The nanobody covers a surface formed mainly by two helices and the glycine-rich tail that follows the second. This surface belongs to a bacterial MarR family transcriptional regulator.

Target sequence: MKSLRLKRVYEAPGPDDGTRILVDRLWPRGIAKEKARIDLWLREIAPSDALRKRFHGKPEEWEAFCEAYAGELEGEAAQAAAGELLDRLAQGPVTLLFAARDERRNNAVALRAWLKRRGGGSPG

Starting nanobody: QLQLVESGGGLVQAGGSMRLSCAASGTISVTYVGWHRQAPGKQRELVAKIFFGITYYDDSVKGRFTISRDNTKNTVYLQMNSLKVEDTAVYYCAALTSDEELLFYWGQGTQVTVSS

Structures and scores alike come from computational prediction, and none is confirmed by experiment. Each variant is made from the best design so far and compared with it, and its mutations carry forward only where stated. Residues are numbered sequentially along each chain, not by an antibody scheme.

Y32E scores far below the starting design. In CDR1, Tyr32 rests against the target's Leu86 and hydrogen-bonds to its Asp87. Glutamate removes the ring and would put a negative charge beside that aspartate, which probably explains why the variant has no reliable predicted placement.

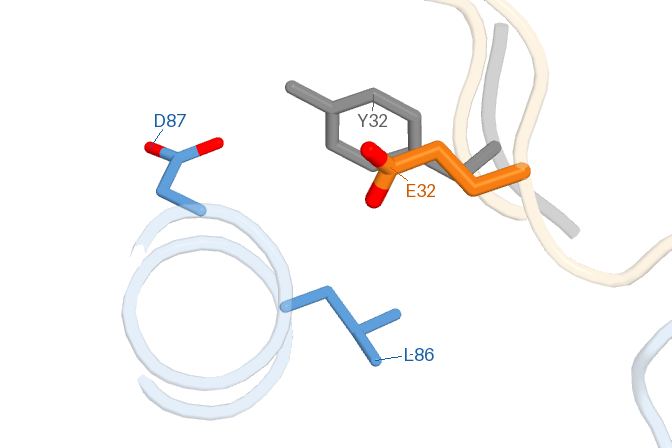
Y32E beside target Leu86 and Asp87, with the old side chain in gray, the new one in orange and the target's residues in blue. The close-ups each come from a single predicted structure, whose polar contacts are dashed; only those that persist from model to model count as bonds in the text.

T31S scores below the start. The binder's Thr31, also in CDR1, hydrogen-bonds to the backbone of target Arg118 and Gly119, where the helix gives way to the tail. Serine keeps the hydroxyl, yet the modelled complex becomes uncertain. Threonine's methyl group may help orient the residue or fill space against the target.

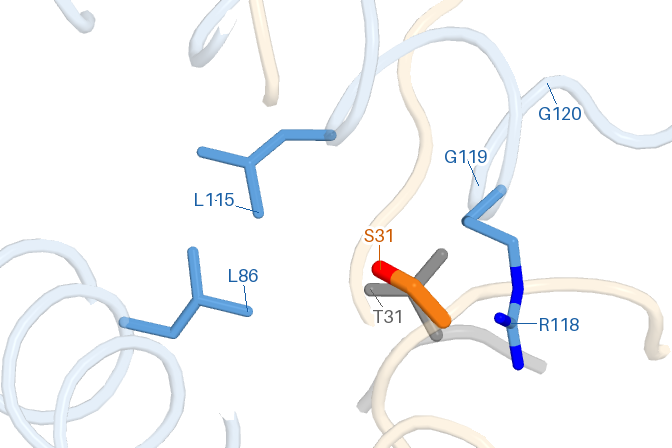
T31S near target Leu115, Arg118, Gly119 and Gly120.

With L102W, the design scores below the start. Leu102 of CDR3 nestles against the target's Leu4, Leu115 and Lys116. Tryptophan is also hydrophobic, but its broad, rigid ring may be too large for this spot. The prediction gives no dependable view of where it would sit.

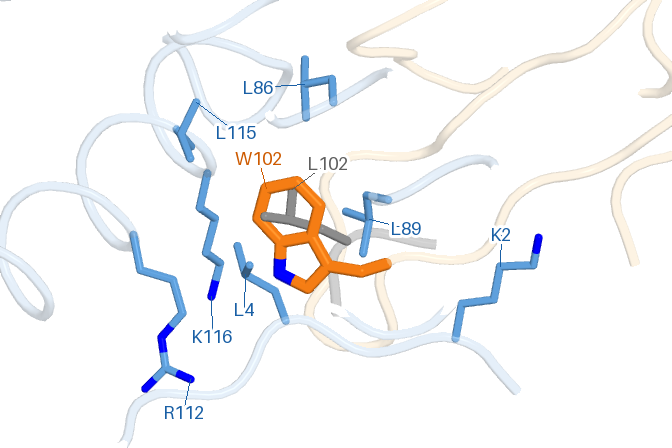
L102W among target Leu4, Leu89, Leu115 and Lys116.

E100M scores level with the start. Glu100 in CDR3 only grazes target Lys116, and methionine brushes Lys116 and Gly120 just as lightly. Although opposite charges lie close together in the starting design, the pairing appears to contribute little.

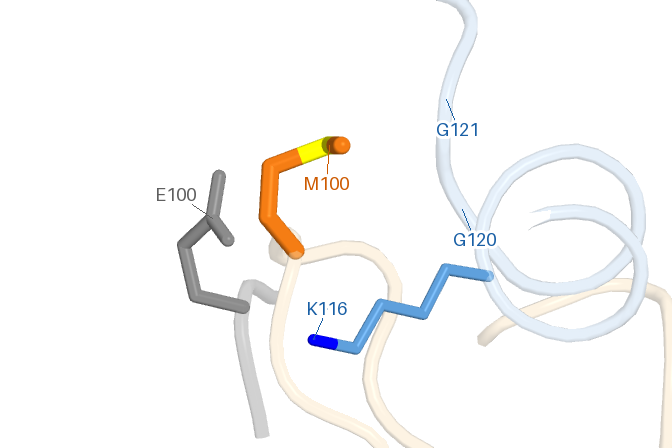
E100M alongside target Lys116, Gly120 and Gly121.

The pair Y32I+F51P scores far below the start. Isoleucine cannot make Tyr32's hydrogen bond to target Asp87, while proline removes the CDR2 ring that lies across target Gln79, Ala82, Gly83 and Leu86 and may also distort the loop. No convincing complex is predicted, and either mutation or both could be responsible.

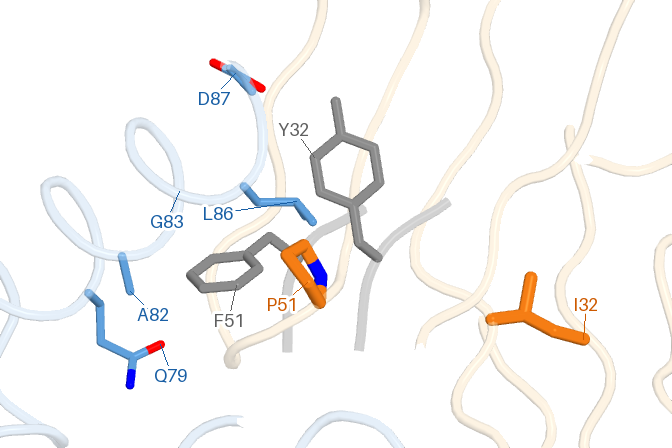
Y32I+F51P with target Gln79, Ala82, Gly83, Leu86 and Asp87.

For F51D, the score is far below that of the start. The binder's Phe51 covers a largely nonpolar stretch of target helix around Ala82, Gly83 and Leu86. With aspartate there, the nanobody's placement is unresolved. A likely reason is the cost of burying a short, charged side chain on that surface, with the target's Asp87 nearby.

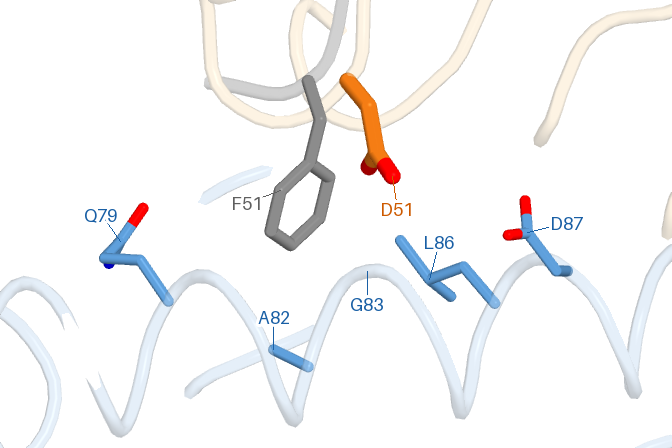
F51D facing target Gln79, Ala82, Gly83, Leu86 and Asp87.

V30Q scores about the same as the start. Val30 of CDR1 skims target Arg118, Gly119 and Gly121, whereas the longer glutamine reaches Pro123 and packs against it. A contact so near the end of a presumably mobile tail may be worth little by itself.

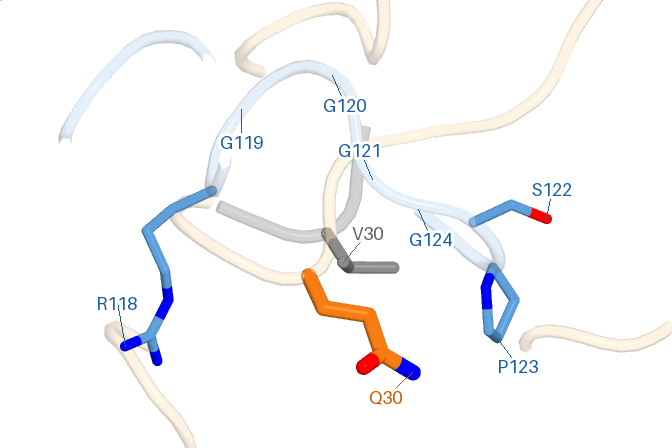
V30Q beside the target segment from Arg118 to Gly124.

Together, F52H+F104L score far below the start. Phe52 in CDR2 lies against target Trp114 and Arg118, and Phe104 in CDR3 covers target Leu86, Leu89 and Ala90. Histidine makes the first position more polar, and leucine offers less surface at the second. The variant lacks a trustworthy predicted arrangement, and the loss cannot be assigned to either mutation.

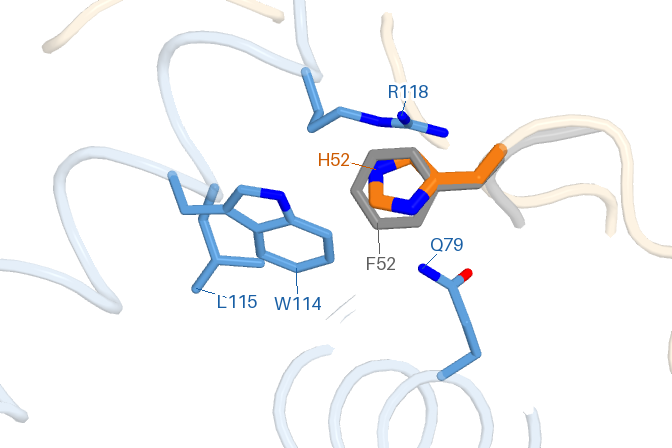
F52H, with the variant laid onto the earlier design's pose, near target Gln79, Trp114, Leu115 and Arg118.

F51Q scores on a par with the start. Glutamine keeps the packing against target Gly83 and Leu86, and the neighbouring binder residue Phe52 gains contact with Ala82 and Leu86. Meanwhile, binder Tyr32 loses its hydrogen bond to Asp87, and binder Lys49 loses both its bond to the Gly83 backbone and its packing against Asp87. These gains and losses may offset each other. Set beside F51D, the result suggests that position 51 can do without a ring more easily than it can accept a negative charge.

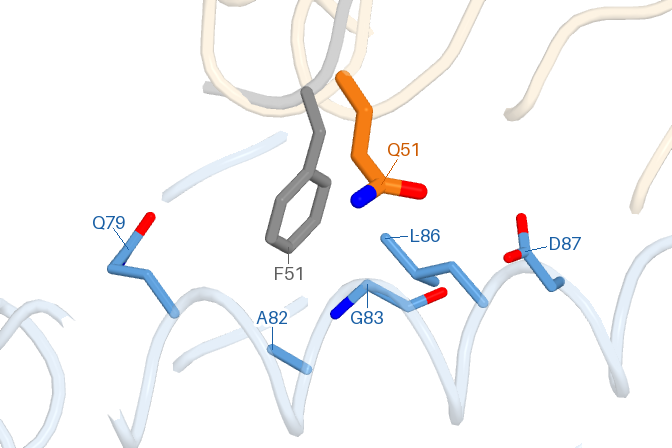
F51Q against target Gln79, Ala82, Gly83, Leu86 and Asp87.

K49I puts the score below that of the start. Lys49 in CDR2 forms a salt bridge with target Asp87 and a hydrogen bond to the backbone of Gly83, whereas isoleucine merely rests on Gly83. The nanobody shifts: its Thr31, Phe51 and Phe52 gain contacts with target Leu115, Trp114 and Arg117, respectively, but its Ser29 and Thr31 lose hydrogen bonds to Gly119, as does Tyr32 to Asp87. The lysine's charged tip seems to help hold the binder in register.

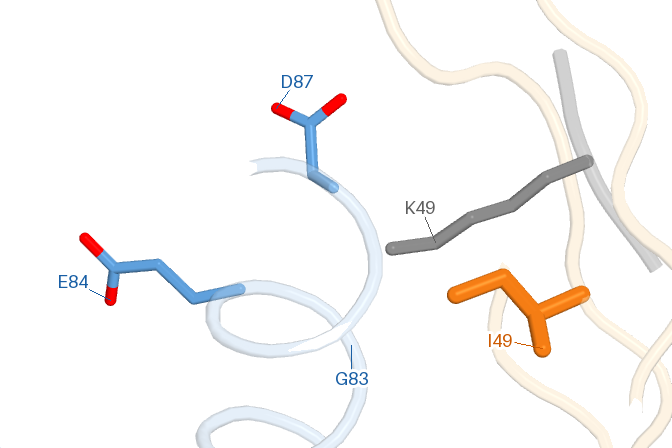
K49I next to target Gly83, Glu84 and Asp87.

The L102E variant scores far below the start. It puts a carboxylate where the binder's leucine meets target Leu4, Leu115 and Lys116, and no well-defined complex emerges. Any attraction to the lysine is probably outweighed by the cost of placing a charge among leucines. Taken with L102W, this suggests that both size and nonpolar character matter here.

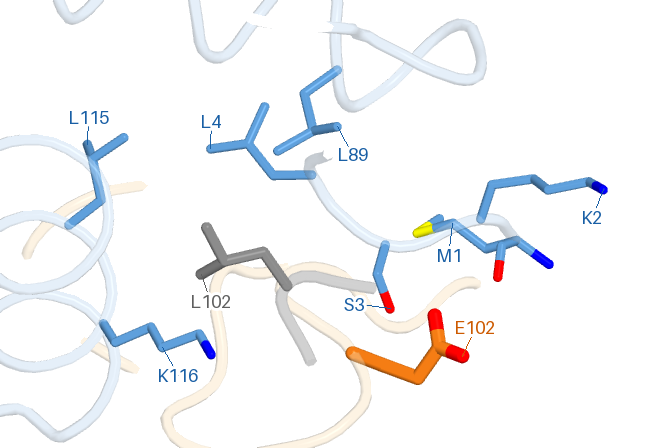
L102E with target Leu4, Leu89, Leu115 and Lys116.

L103Y leaves the score essentially unchanged. Leu103 in CDR3 makes glancing contact with target Met1 and Ser3, and tyrosine just reaches Ser3. Unlike its neighbour at 102, this side chain seems to lie at the rim, with room for a larger group.

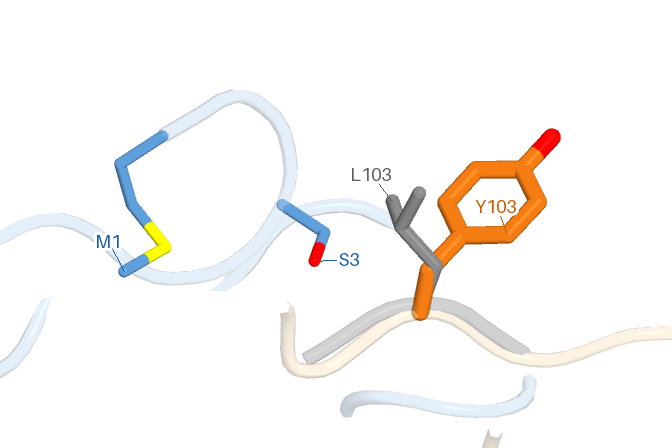
L103Y near target Met1 and Ser3.

Y32K scores far below the start. Lysine could in principle pair with target Asp87, but the nanobody is no longer placed with any certainty. Since both charges fare badly at binder position 32, the likely requirement is tyrosine's combination of a ring for target Leu86 and a hydroxyl for Asp87.

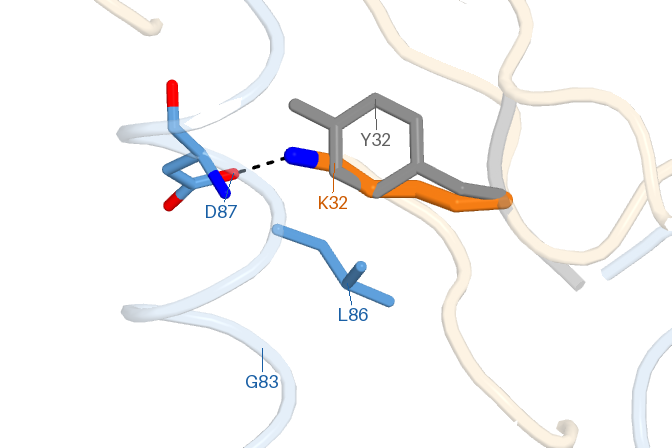
Y32K beside target Gly83, Leu86 and Asp87.

V30D+T97V scores above the start and becomes the best design so far, with both mutations carried forward. Asp30 in CDR1 gives up valine's faint contacts with target Arg118, Gly119 and Gly121, and position 97 in CDR3 has no persistent target contact before or after. The contacts do not explain the gain. An effect on loop shape is possible, but neither mutation can be credited separately.

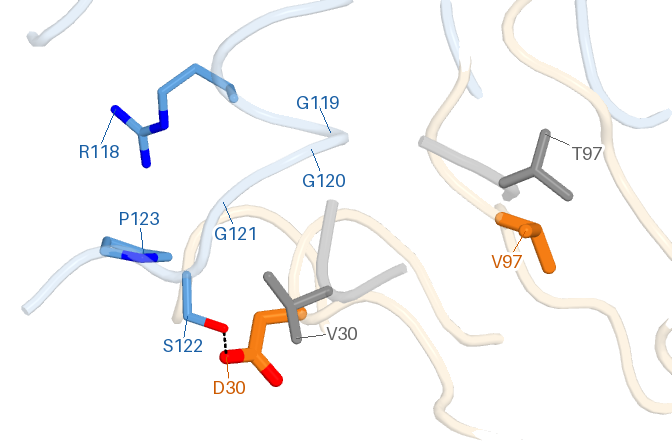
V30D+T97V with the target segment from Arg118 to Pro123.

S98P+L102A scores far below the best design so far. In that design, binder Ser98 lightly touches target Gly119 and Gly120, while binder Leu102 sits among Leu4, Leu89, Leu115 and Lys116. Alanine would leave much of that space empty, and proline would restrict the CDR3 backbone. The predicted complex is unreliable, and although the result fits the other losses at position 102, the proline may contribute too.

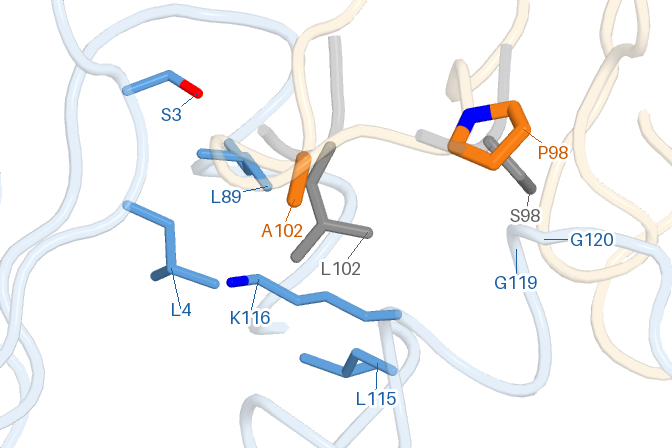
S98P+L102A among target Leu4, Leu89, Leu115, Lys116, Gly119 and Gly120.

F52G scores far above the best design so far and is carried forward. Before the mutation, binder Phe52 contacts target Gln79, Ala82, Leu86, Trp114 and Arg118, whereas glycine scarcely reaches Gln79. The nanobody settles into a different position, with its Phe51 leaving Gly83 and now lying against Trp114 and Arg118.

At the tail, framework Leu2 of the binder gains packing against target Gly121 and a hydrogen bond from its backbone to Ser122, and Thr27 of CDR1 pairs backbone to backbone with Gly121. In exchange, binder Leu102 loses its packing against Leu4, and binder Trp106 loses a hydrogen bond to the Ala90 backbone. Removing the ring, or making CDR2 more flexible, plausibly permits a better overall fit. A side chain can make extensive contacts and still be worth removing.

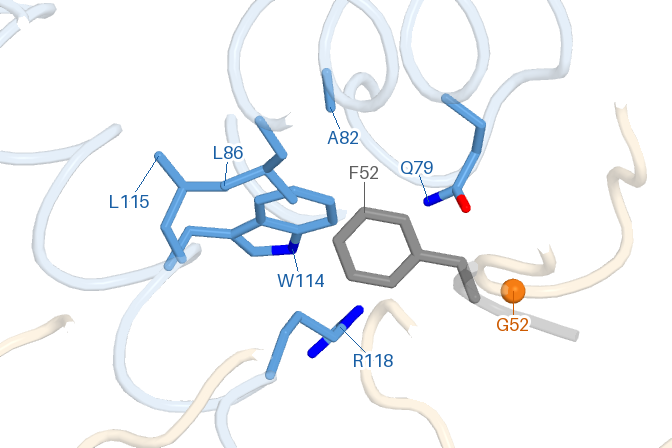
F52G near target Gln79, Ala82, Leu86, Trp114 and Arg118.

With F51R+F104W, the score falls far below the best design so far. Binder Phe51 now lies against target Ala82, Leu86, Trp114 and Arg118, so arginine would bring a positive charge to a largely nonpolar site that already has one. Tryptophan at 104 may crowd target Leu86, Leu89 and Ala90. There is no credible modelled complex, and the two effects cannot be separated.

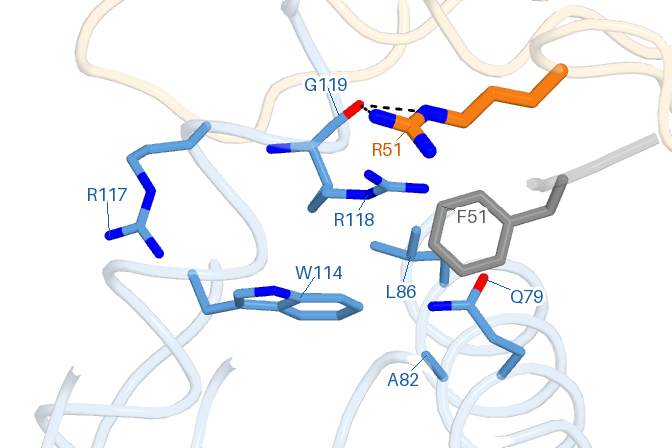
F51R facing target Ala82, Leu86, Trp114 and Arg118.

Y32T+F51L scores far below the best design so far. Both of the binder's original rings contact target Leu86. Threonine is probably too short to reproduce tyrosine's hydrogen bond to target Asp87, and leucine offers less surface to target Trp114 and Arg118. The nanobody's position becomes uncertain. Losing Tyr32 could be enough to explain this, so the variant says little about leucine at 51 alone.

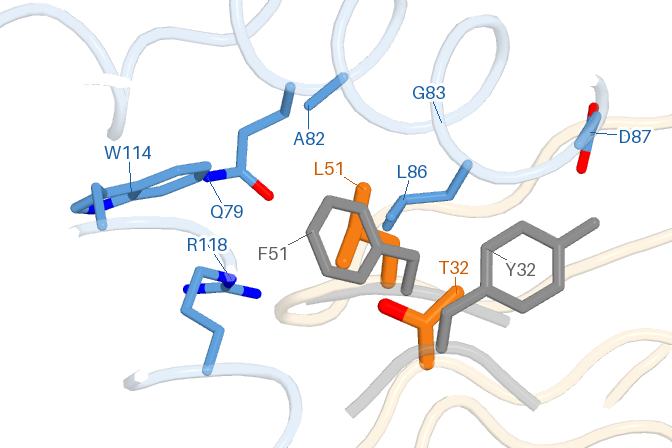
Y32T+F51L with target Ala82, Leu86, Asp87, Trp114 and Arg118.

The best design overall carries V30D+F52G+T97V. It scores far above the start, and its interface is predicted with moderate confidence.

Final nanobody: QLQLVESGGGLVQAGGSMRLSCAASGTISDTYVGWHRQAPGKQRELVAKIFGGITYYDDSVKGRFTISRDNTKNTVYLQMNSLKVEDTAVYYCAALVSDEELLFYWGQGTQVTVSS

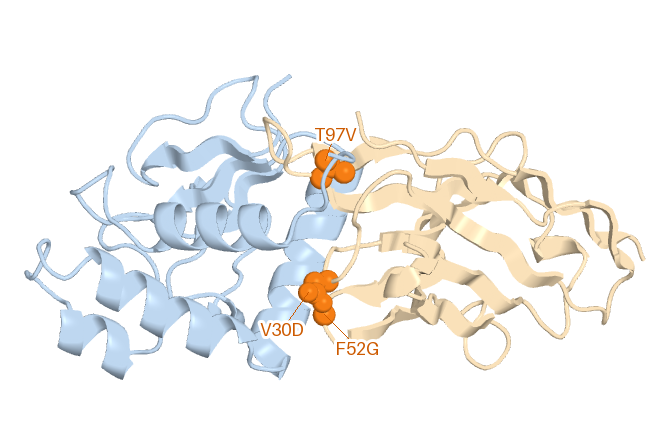
The whole final complex, with the target in pale blue, the binder in pale orange and the side chains that differ from the start as orange spheres.

The predictions favor a binder that surrounds the target's Leu86 with nonpolar surface and offers polar partners to the adjacent Asp87. In the final design, binder Tyr32, Phe51, Leu96 and Phe104 all meet Leu86, while Tyr32's hydroxyl and Lys49's positive charge engage Asp87. Single mutations support keeping tyrosine at 32, lysine at 49 and a medium-sized hydrophobic residue at 102, where leucine meets target Leu89, Leu115 and Lys116. Position 51 suits phenylalanine, although neutral glutamine is tolerated in the starting design. The case for phenylalanine at 104 is less direct, since it changes only in paired mutations.

Along the end of the second helix and the tail, the favored arrangement relies largely on hydrogen bonds to the target's backbone, made by binder Thr27, Thr31, Leu96, Ser98 and Asp99, with threonine preferred to serine at 31. Glycine at binder position 52 is strongly favored over phenylalanine, apparently because it allows this arrangement. Binder positions 30, 100 and 103 tolerate the substitutions tried. The changes to avoid are a charge in place of Tyr32, an acidic residue at 51 or 102, a bulky ring at 102, and the loss of Lys49's salt bridge to the target's Asp87.